# Fitting an antibody to a MuDR transposase N-terminal domain

A cysteine sits just past the end of a helix in the target, a Transposase MuDR N-terminal domain-containing protein. An antibody Fv is modelled against this cysteine and the surface around it. All structures here are computed, and every outcome comes from a prediction of the interface rather than an affinity measurement.

Target sequence: MSSKLIFDFYYGEGNVRCGQNGVDLSEFKCMARGIARAAERSFEAVCNWLIRGFRIDPQTHGLTINAMVSREPIGYFWELMPIDCTDIWRRYVEMACERCWPLAILVHVYEKGNT

Starting antibody: VH: QVQLQHSGGGLEQPGGSLRISCAASGFTFSSYLASWVRQAPGKGLQWVSTISTTDGTSHYADSVRGRFTVSRDTSKNMVYLQMNSLRVEDTALYYCVKIYNQELFWGQGTLVTVSS VL: DIQMTQSPATLSVSPGETVTLSCRASQSVRNMVAWYRHKAGQAPMILVSGATDLHSGAPARFSGSGYGTEFTLTITSLQSEDFAVYYCLQFLNGIWTFGQGTKVEVK

Computed backbone of the complex, before any changes:
Amino acid sequence: MSSKLIFDFYYGEGNVRCGQNGVDLSEFKCMARGIARAAERSFEAVCNWLIRGFRIDPQTHGLTINAMVSREPIGYFWELMPIDCTDIWRRYVEMACERCWPLAILVHVYEKGNT
Amino acid sequence: QVQLQHSGGGLEQPGGSLRISCAASGFTFSSYLASWVRQAPGKGLQWVSTISTTDGTSHYADSVRGRFTVSRDTSKNMVYLQMNSLRVEDTALYYCVKIYNQELFWGQGTLVTVSS
Amino acid sequence: DIQMTQSPATLSVSPGETVTLSCRASQSVRNMVAWYRHKAGQAPMILVSGATDLHSGAPARFSGSGYGTEFTLTITSLQSEDFAVYYCLQFLNGIWTFGQGTKVEVK
């Protein structure tokens, strides 16, 4: 069994659209990246991994992530759920695997204030 | 090793009923999706139904909706397909497929024959 | 509904050649793709699952690649039993859809 999960990370300029099936991220750039043992990682580890991958200077920029989720086990409508802690990250990964969901994450990079 | 065992196939008349089942051993996930997929003689694979073992939510192909019922027994790690109002077109080799993320675990199939 | 489109519809080749079959999804299905071979009068043989993972019992000459919307199956050194119809399928959300098939036939 594989322990590596491939996620679609959406980023860059774009608008979140809402259609018949809920959230649509098609305006964003997309990068597919594998995370080994994703369900075992802390939220901080995932964020640090993204900071390196997006070449973010953590002194000047931060990030937030939102995962594409559905209220129904076999998904019909998609919505964005903020992921801001390890418990939420791990529950998301487990739930997405059990339900064979898209592993789609919107990454928002923002400029911090002056230092 | 994951092992999927099918049972309950056989011969039935049109309008009759059969129940087929699928058991797993070596399967480490407690929650997953299970699908029934069939192959009619001379044809490729056709999706029949899917159930979430988490909460029992299920979906059916149009050709079987209203006649077939997929269910599970979580205490025995079993998945069932109840086939009612059988038609000759339901004749096929029926596979249980357990699904977790990108991984598919196939059984050997069980033959269901519907003929006058 | 996610549609799977295979190309080409038919491929005429000689034994021993290397062939590549294509499959396109109408929207991203990540790596939730499998390939199978179907010969008339025989049960289907699952070749690849998870887009790239060779299925247990499938010949080593088969390999899969792709992610998202574009997928390929490669057959190296094509054998006589490989003249058959090949299908891709996706199973994202547990709802399966199938490509129309690619027939691989002897030249």

Residues are numbered sequentially along each chain, not by an antibody scheme. Each variant is built on, and compared with, the current lead, which at first is the starting antibody.

## Variant 1

Q: What happens with heavy-chain N101->I and light-chain N31->Y?

A: Predicted binding is much weaker. Heavy-chain N101, in CDR-H3, rests against target C97 and shares a backbone hydrogen bond with it, while light-chain N31 only grazes target I6. A branched isoleucine might disturb that backbone pairing, but the variant cannot be placed reliably, and either mutation could be responsible.

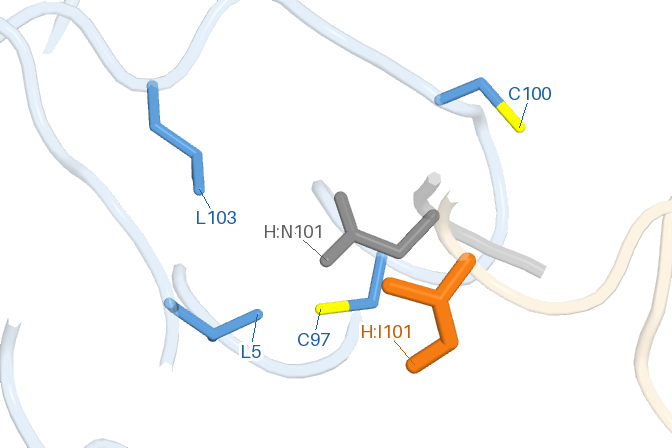
Heavy-chain N101->I near target C97 and C100, with the old side chain gray, the new one orange and target residues blue. Throughout, dashed lines are the polar contacts of just the one model drawn; the text counts only contacts that most of the models share.

## Variant 2

Q: How do heavy-chain D55->L and light-chain I95->T fare?

A: The pair is expected to reduce affinity sharply. In the current lead, heavy-chain D55 brushes target P73, and light-chain I95 lies against target I74. Losing a charge or shrinking a hydrophobic contact could each be costly, but no dependable model emerges to distinguish them.

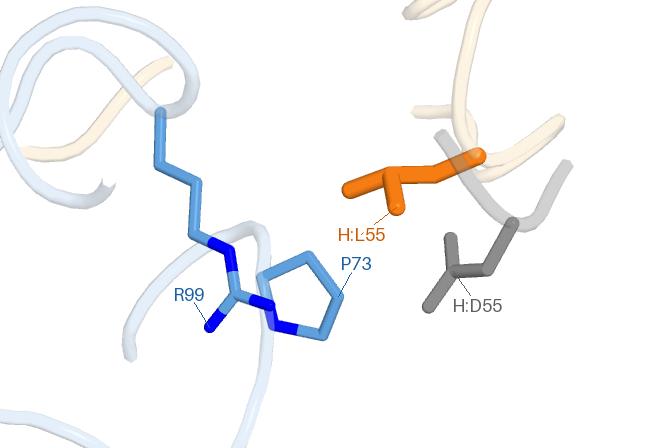
Heavy-chain D55->L beside target P73 and R99.

## Variant 3

Q: What does heavy-chain T54->S do?

A: Predicted binding is improved, and this variant becomes the current lead. Removing a methyl group in CDR-H2 trades a faint contact with target E98 for faint ones with target P73 and R99. Such light contacts do not explain the gain.

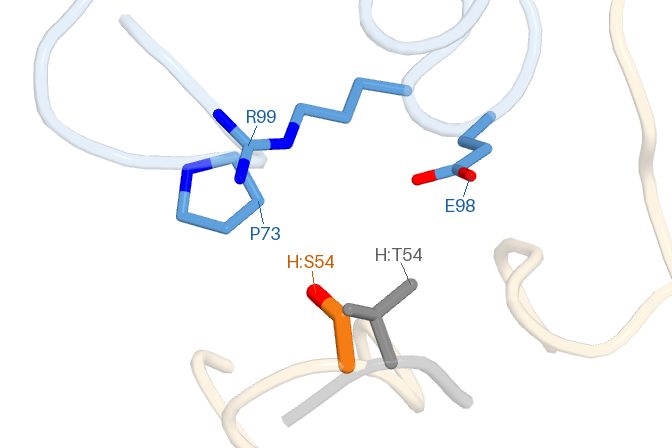
Heavy-chain T54->S with target P73, E98 and R99.

## Variant 4

Q: What is the effect of light-chain F91->Y?

A: The variant is predicted to bind far more weakly, and its placement is uncertain. Light-chain F91, in CDR-L3, just reaches target C100. Tyrosine adds only a hydroxyl, which may lack room or a hydrogen-bond partner there.

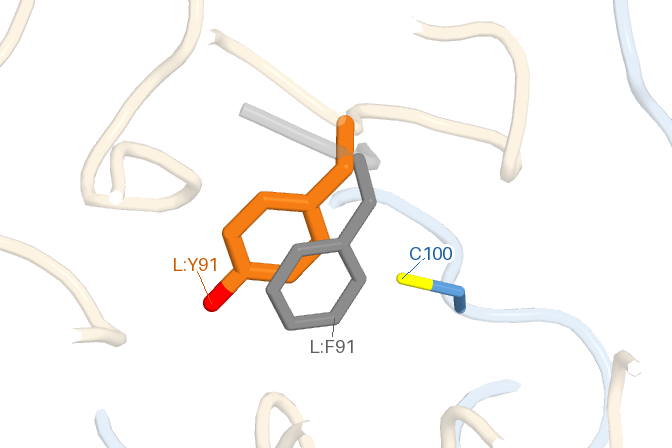
Light-chain F91->Y next to target C100.

## Variant 5

Q: How does the antibody respond to heavy-chain S54->N and Q102->L?

A: Predicted binding is greatly reduced. Both original residues are peripheral, with heavy-chain S54 skimming target P73 and R99 and heavy-chain Q102 skimming target S2. Without a trustworthy structure, the loss cannot be traced to either mutation.

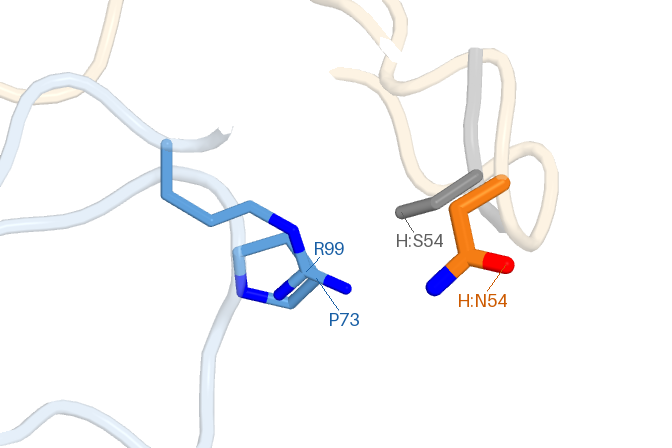
Heavy-chain S54->N near target P73 and R99.

## Variant 6

Q: What follows from heavy-chain H59->F and Y100->H?

A: Affinity is expected to fall steeply, and the complex is not modelled convincingly. Heavy-chain H59 contacts target I74 and Y76 and hydrogen-bonds to the latter, which a phenylalanine side chain cannot do. Heavy-chain Y100 covers target C97 and E98, and histidine offers a smaller ring. Either change could matter.

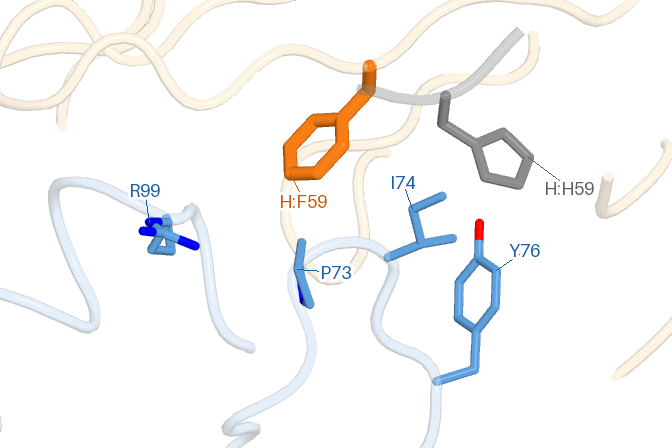
Heavy-chain H59->F beside target I74 and Y76.

## Variant 7

Q: What does light-chain R30->Y do to the current lead?

A: Predicted binding is weaker. The arginine, in CDR-L1, hydrogen-bonds to the backbone of target W101 and lies along target P102 and L103. Tyrosine keeps only the P102 contact, and light-chain N93 also loses its backbone hydrogen bond with target C100. In this setting, the ring seems to offer too little in return.

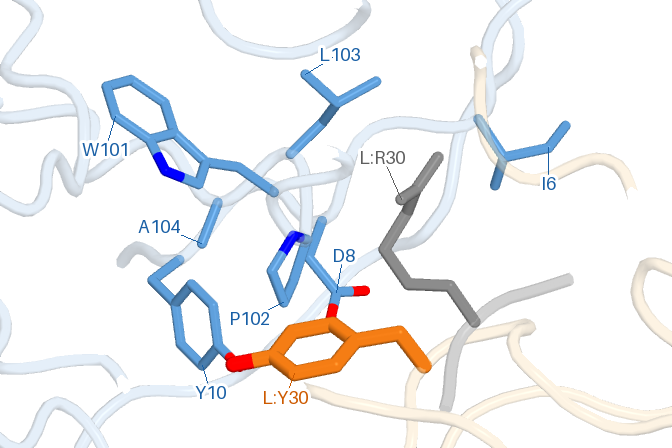
Light-chain R30->Y with target W101, P102 and L103.

## Variant 8

Q: How do light-chain M32->F and N93->G perform together?

A: This variant is predicted to bind more tightly and becomes the current lead. Where methionine meets target C100, the broader phenylalanine also reaches target W101. Glycine keeps the backbone pairing with target C100, and the hydrogen bond to target G75 now runs from backbone to backbone.

Light-chain I2 gains contact and a hydrogen bond with target Y76, and light-chain F91 settles against target C100, although light-chain Y67 leaves target A32. Glycine may let CDR-L3 sit closer, but this comparison cannot divide the credit.

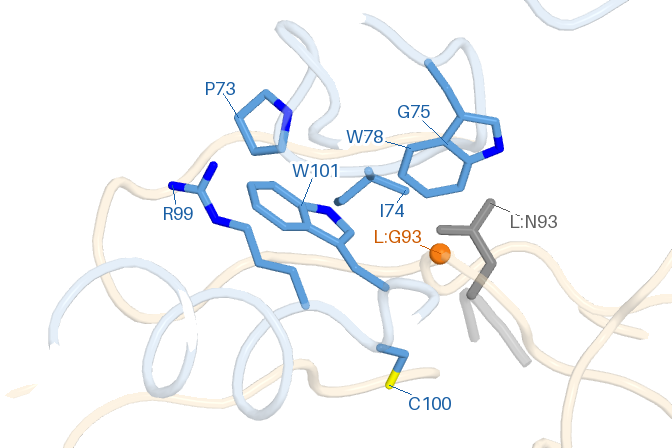
Light-chain N93->G among target G75, C100 and W101.

## Variant 9

Q: What happens with light-chain I95->T alone?

A: Predicted binding is reduced. Isoleucine fits against target I74, G75 and Y76, whereas the smaller, more polar threonine hardly reaches them. The hydrogen bond from light-chain I2 to target Y76 and the contact of light-chain F91 with target C100 also go. This target loop appears to favor hydrophobic bulk.

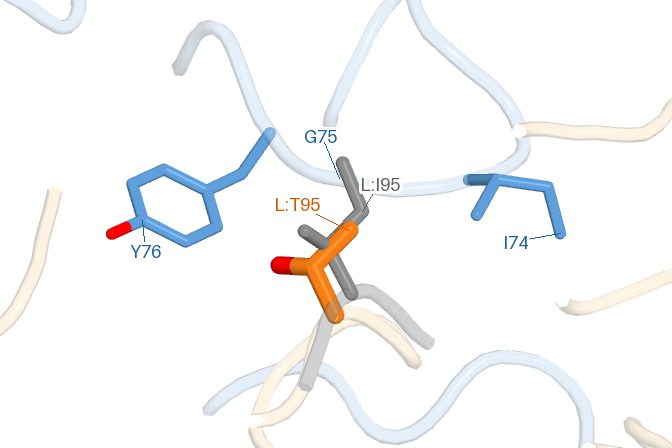
Light-chain I95->T facing target I74, G75 and Y76.

## Variant 10

Q: What is the result of light-chain G93->R?

A: The variant is predicted to bind much more weakly. Arginine retains the backbone bond with target C100 but loses the one with target G75. Light-chain I2 comes away from target Y76, and heavy-chain T50 from target I74, suggesting that the long side chain pushes this target loop away.

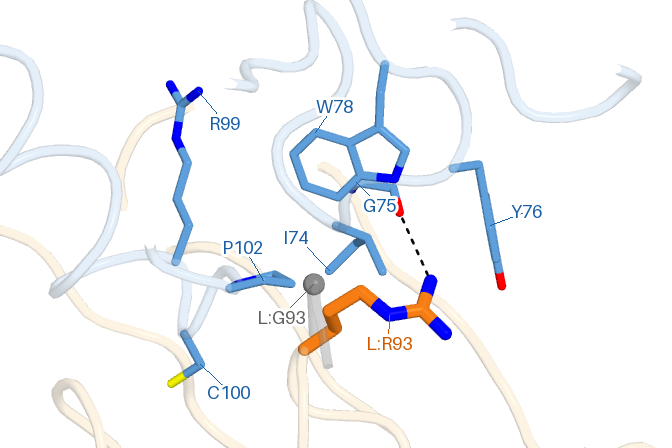
Light-chain G93->R with target G75, Y76 and C100.

## Variant 11

Q: How do heavy-chain T50->H and light-chain G93->D fare?

A: Predicted binding drops sharply, leaving no credible arrangement of the complex. Histidine might crowd target I74, which heavy-chain T50 contacts. Aspartate adds bulk and charge where light-chain G93 pairs with target G75 and C100. Their effects cannot be separated.

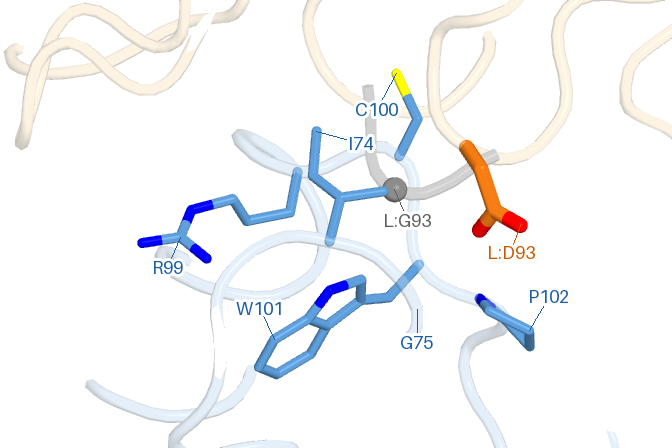
Light-chain G93->D near target G75 and C100.

## Variant 12

Q: What about light-chain G93->E?

A: This mutation is expected to reduce affinity greatly. The model is too uncertain to show new contacts, but glutamate plausibly obstructs the close approach to target G75 and C100. Since arginine also fares poorly, size or backbone flexibility probably matters more than the sign of the charge.

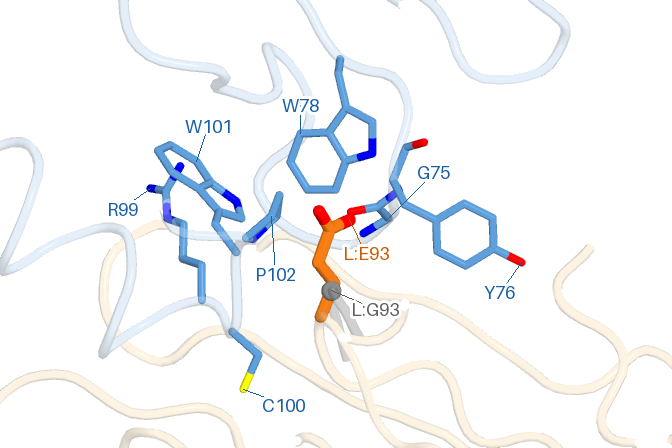
Light-chain G93->E beside target G75 and C100.

## Variant 13

Q: What does heavy-chain L33->W do?

A: Predicted binding is far weaker. The leucine, in CDR-H1, nestles against target R99 and C100. Tryptophan is also hydrophobic, but its rigid rings may be too large for that space, though there is no reliable structure to confirm a clash.

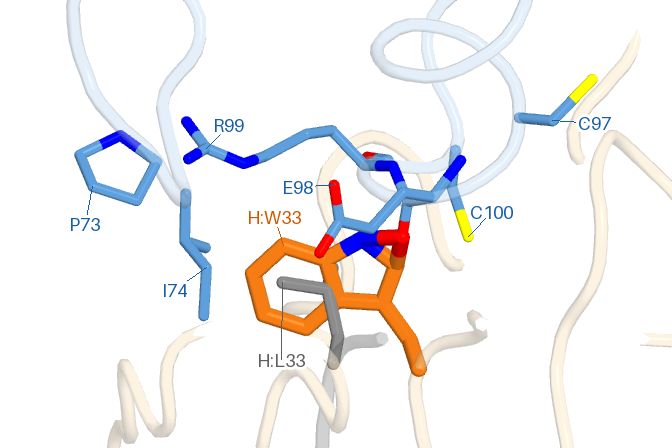
Heavy-chain L33->W with target R99 and C100.

## Variant 14

Q: How does light-chain I95->N compare with the current lead?

A: It is predicted to bind much more weakly. Asparagine touches and hydrogen-bonds to target Y76 but gives up isoleucine's contacts with target I74 and G75. Hydrogen bonds from light-chain G93 to target G75 and from light-chain I2 to target Y76 disappear too. A new polar bond apparently cannot replace the hydrophobic fit.

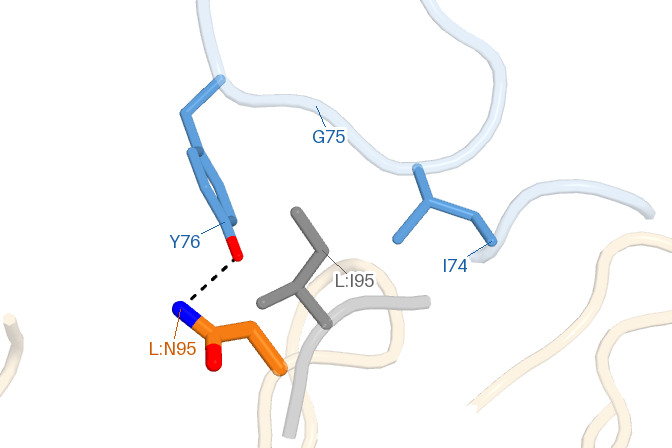
Light-chain I95->N facing target I74, G75 and Y76.

## Variant 15

Q: What happens when light-chain G93->N restores the starting residue?

A: Predicted binding is greatly reduced, and the antibody's position becomes uncertain. This variant retains light-chain F32, so that residue alone does not account for the gain in variant 8. Asparagine is accommodated alongside light-chain M32, but with F32 the pairing to target G75 and C100 seems to need glycine.

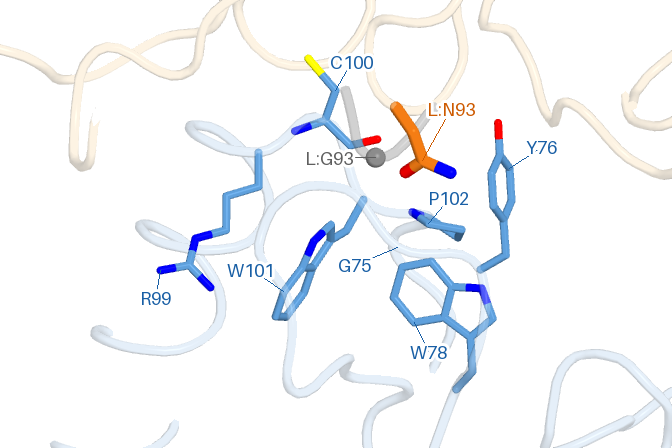
Light-chain G93->N near target G75 and C100.

## Variant 16

Q: What comes of heavy-chain S31->K with light-chain R30->Y?

A: Predicted binding is much stronger, making this variant the current lead. Light-chain R30 gives up a salt bridge with target D8, a hydrogen bond to the backbone of target I6 and contact with target L103. The tyrosine instead lies against target M68 and P102, both good nonpolar partners for a ring. Light-chain F32 now reaches target P102, and light-chain L92 reaches target Y76.

Heavy-chain K31 keeps serine's contact with target E98 but brings a positive charge near the similarly charged target R91. The tyrosine mutation reduces predicted binding in variant 7, so its value may depend on light-chain F32 and G93, or on the accompanying lysine.

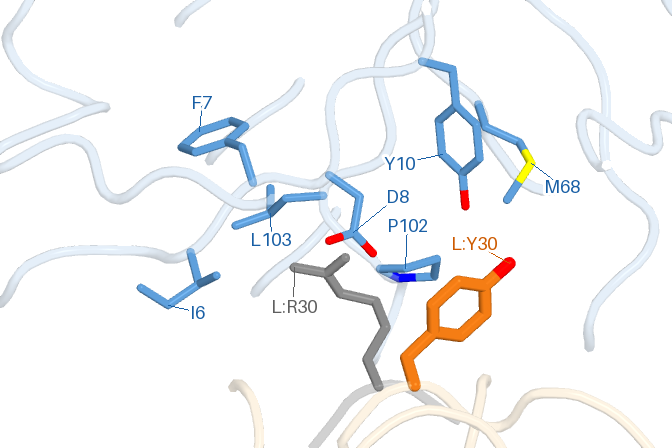
Light-chain R30->Y with target D8, M68 and P102.

## Variant 17

Q: What is the effect of heavy-chain K31->S and S58->T?

A: Predicted binding is essentially unchanged, and the current lead stays. Serine still contacts target E98, without the like charge near target R91. Heavy-chain position 58 only brushes target I74 with either residue. Unless the two mutations offset each other, the lysine is dispensable, pointing to light-chain Y30 as the main source of the gain in variant 16.

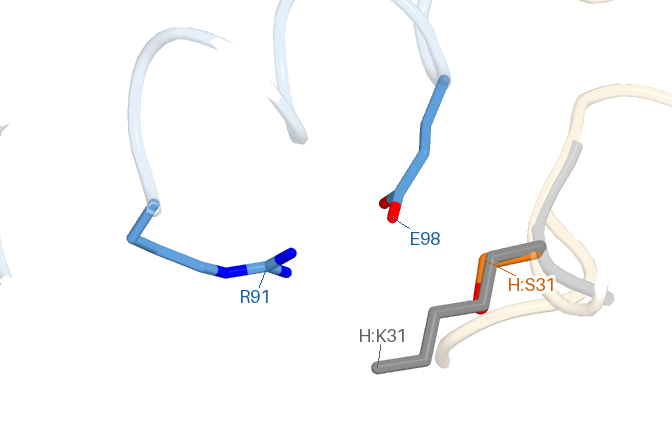
Heavy-chain K31->S beside target R91 and E98.

## The final design

Variant 16 is the best overall, with a confidently modelled interface and predicted binding far stronger than the starting antibody's. It carries heavy-chain S31->K and T54->S, and light-chain R30->Y, M32->F and N93->G.

Final sequence: VH: QVQLQHSGGGLEQPGGSLRISCAASGFTFSKYLASWVRQAPGKGLQWVSTISTSDGTSHYADSVRGRFTVSRDTSKNMVYLQMNSLRVEDTALYYCVKIYNQELFWGQGTLVTVSS VL: DIQMTQSPATLSVSPGETVTLSCRASQSVYNFVAWYRHKAGQAPMILVSGATDLHSGAPARFSGSGYGTEFTLTITSLQSEDFAVYYCLQFLGGIWTFGQGTKVEVK

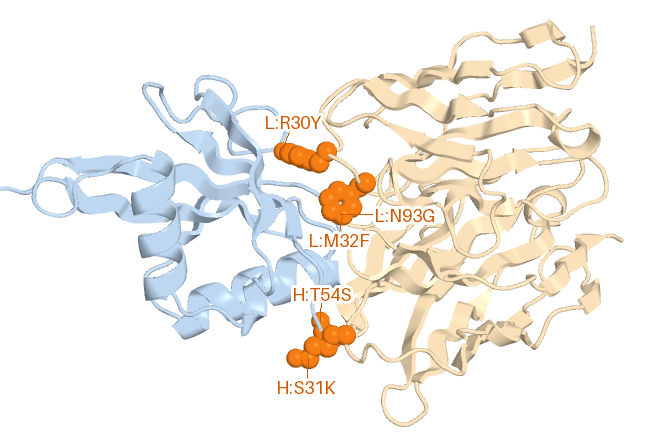
The final complex, with the target pale blue, the antibody pale orange and side chains that differ from the start as orange spheres.

## What this target wants from a binder

The predictions favor a snug hydrophobic surround for target C100, supplied by heavy-chain L33 and I99 and light-chain F32 and F91. Enlarging heavy-chain L33 to tryptophan or adding a hydroxyl to light-chain F91 is strongly disfavored.

They also favor glycine at light-chain 93, pairing its backbone with target G75 and C100, and hydrophobic isoleucine at light-chain 95 against the target loop from I74 to Y76. With light-chain F32 present, avoid arginine, glutamate and asparagine at 93. Avoid small polar residues at 95. Tyrosine at light-chain 30 suits target M68 and P102, but is favored only in a design that also has light-chain F32 and G93.

Along the target helix, the final model places heavy-chain Y100 over C97 and E98, pairs the backbone of heavy-chain N101 with C97, and forms a salt bridge from heavy-chain D55 to R99. These are sensible to keep, although none is tested alone. Serine is preferred to threonine at heavy-chain 54, while heavy-chain 31 appears to accept either serine or lysine.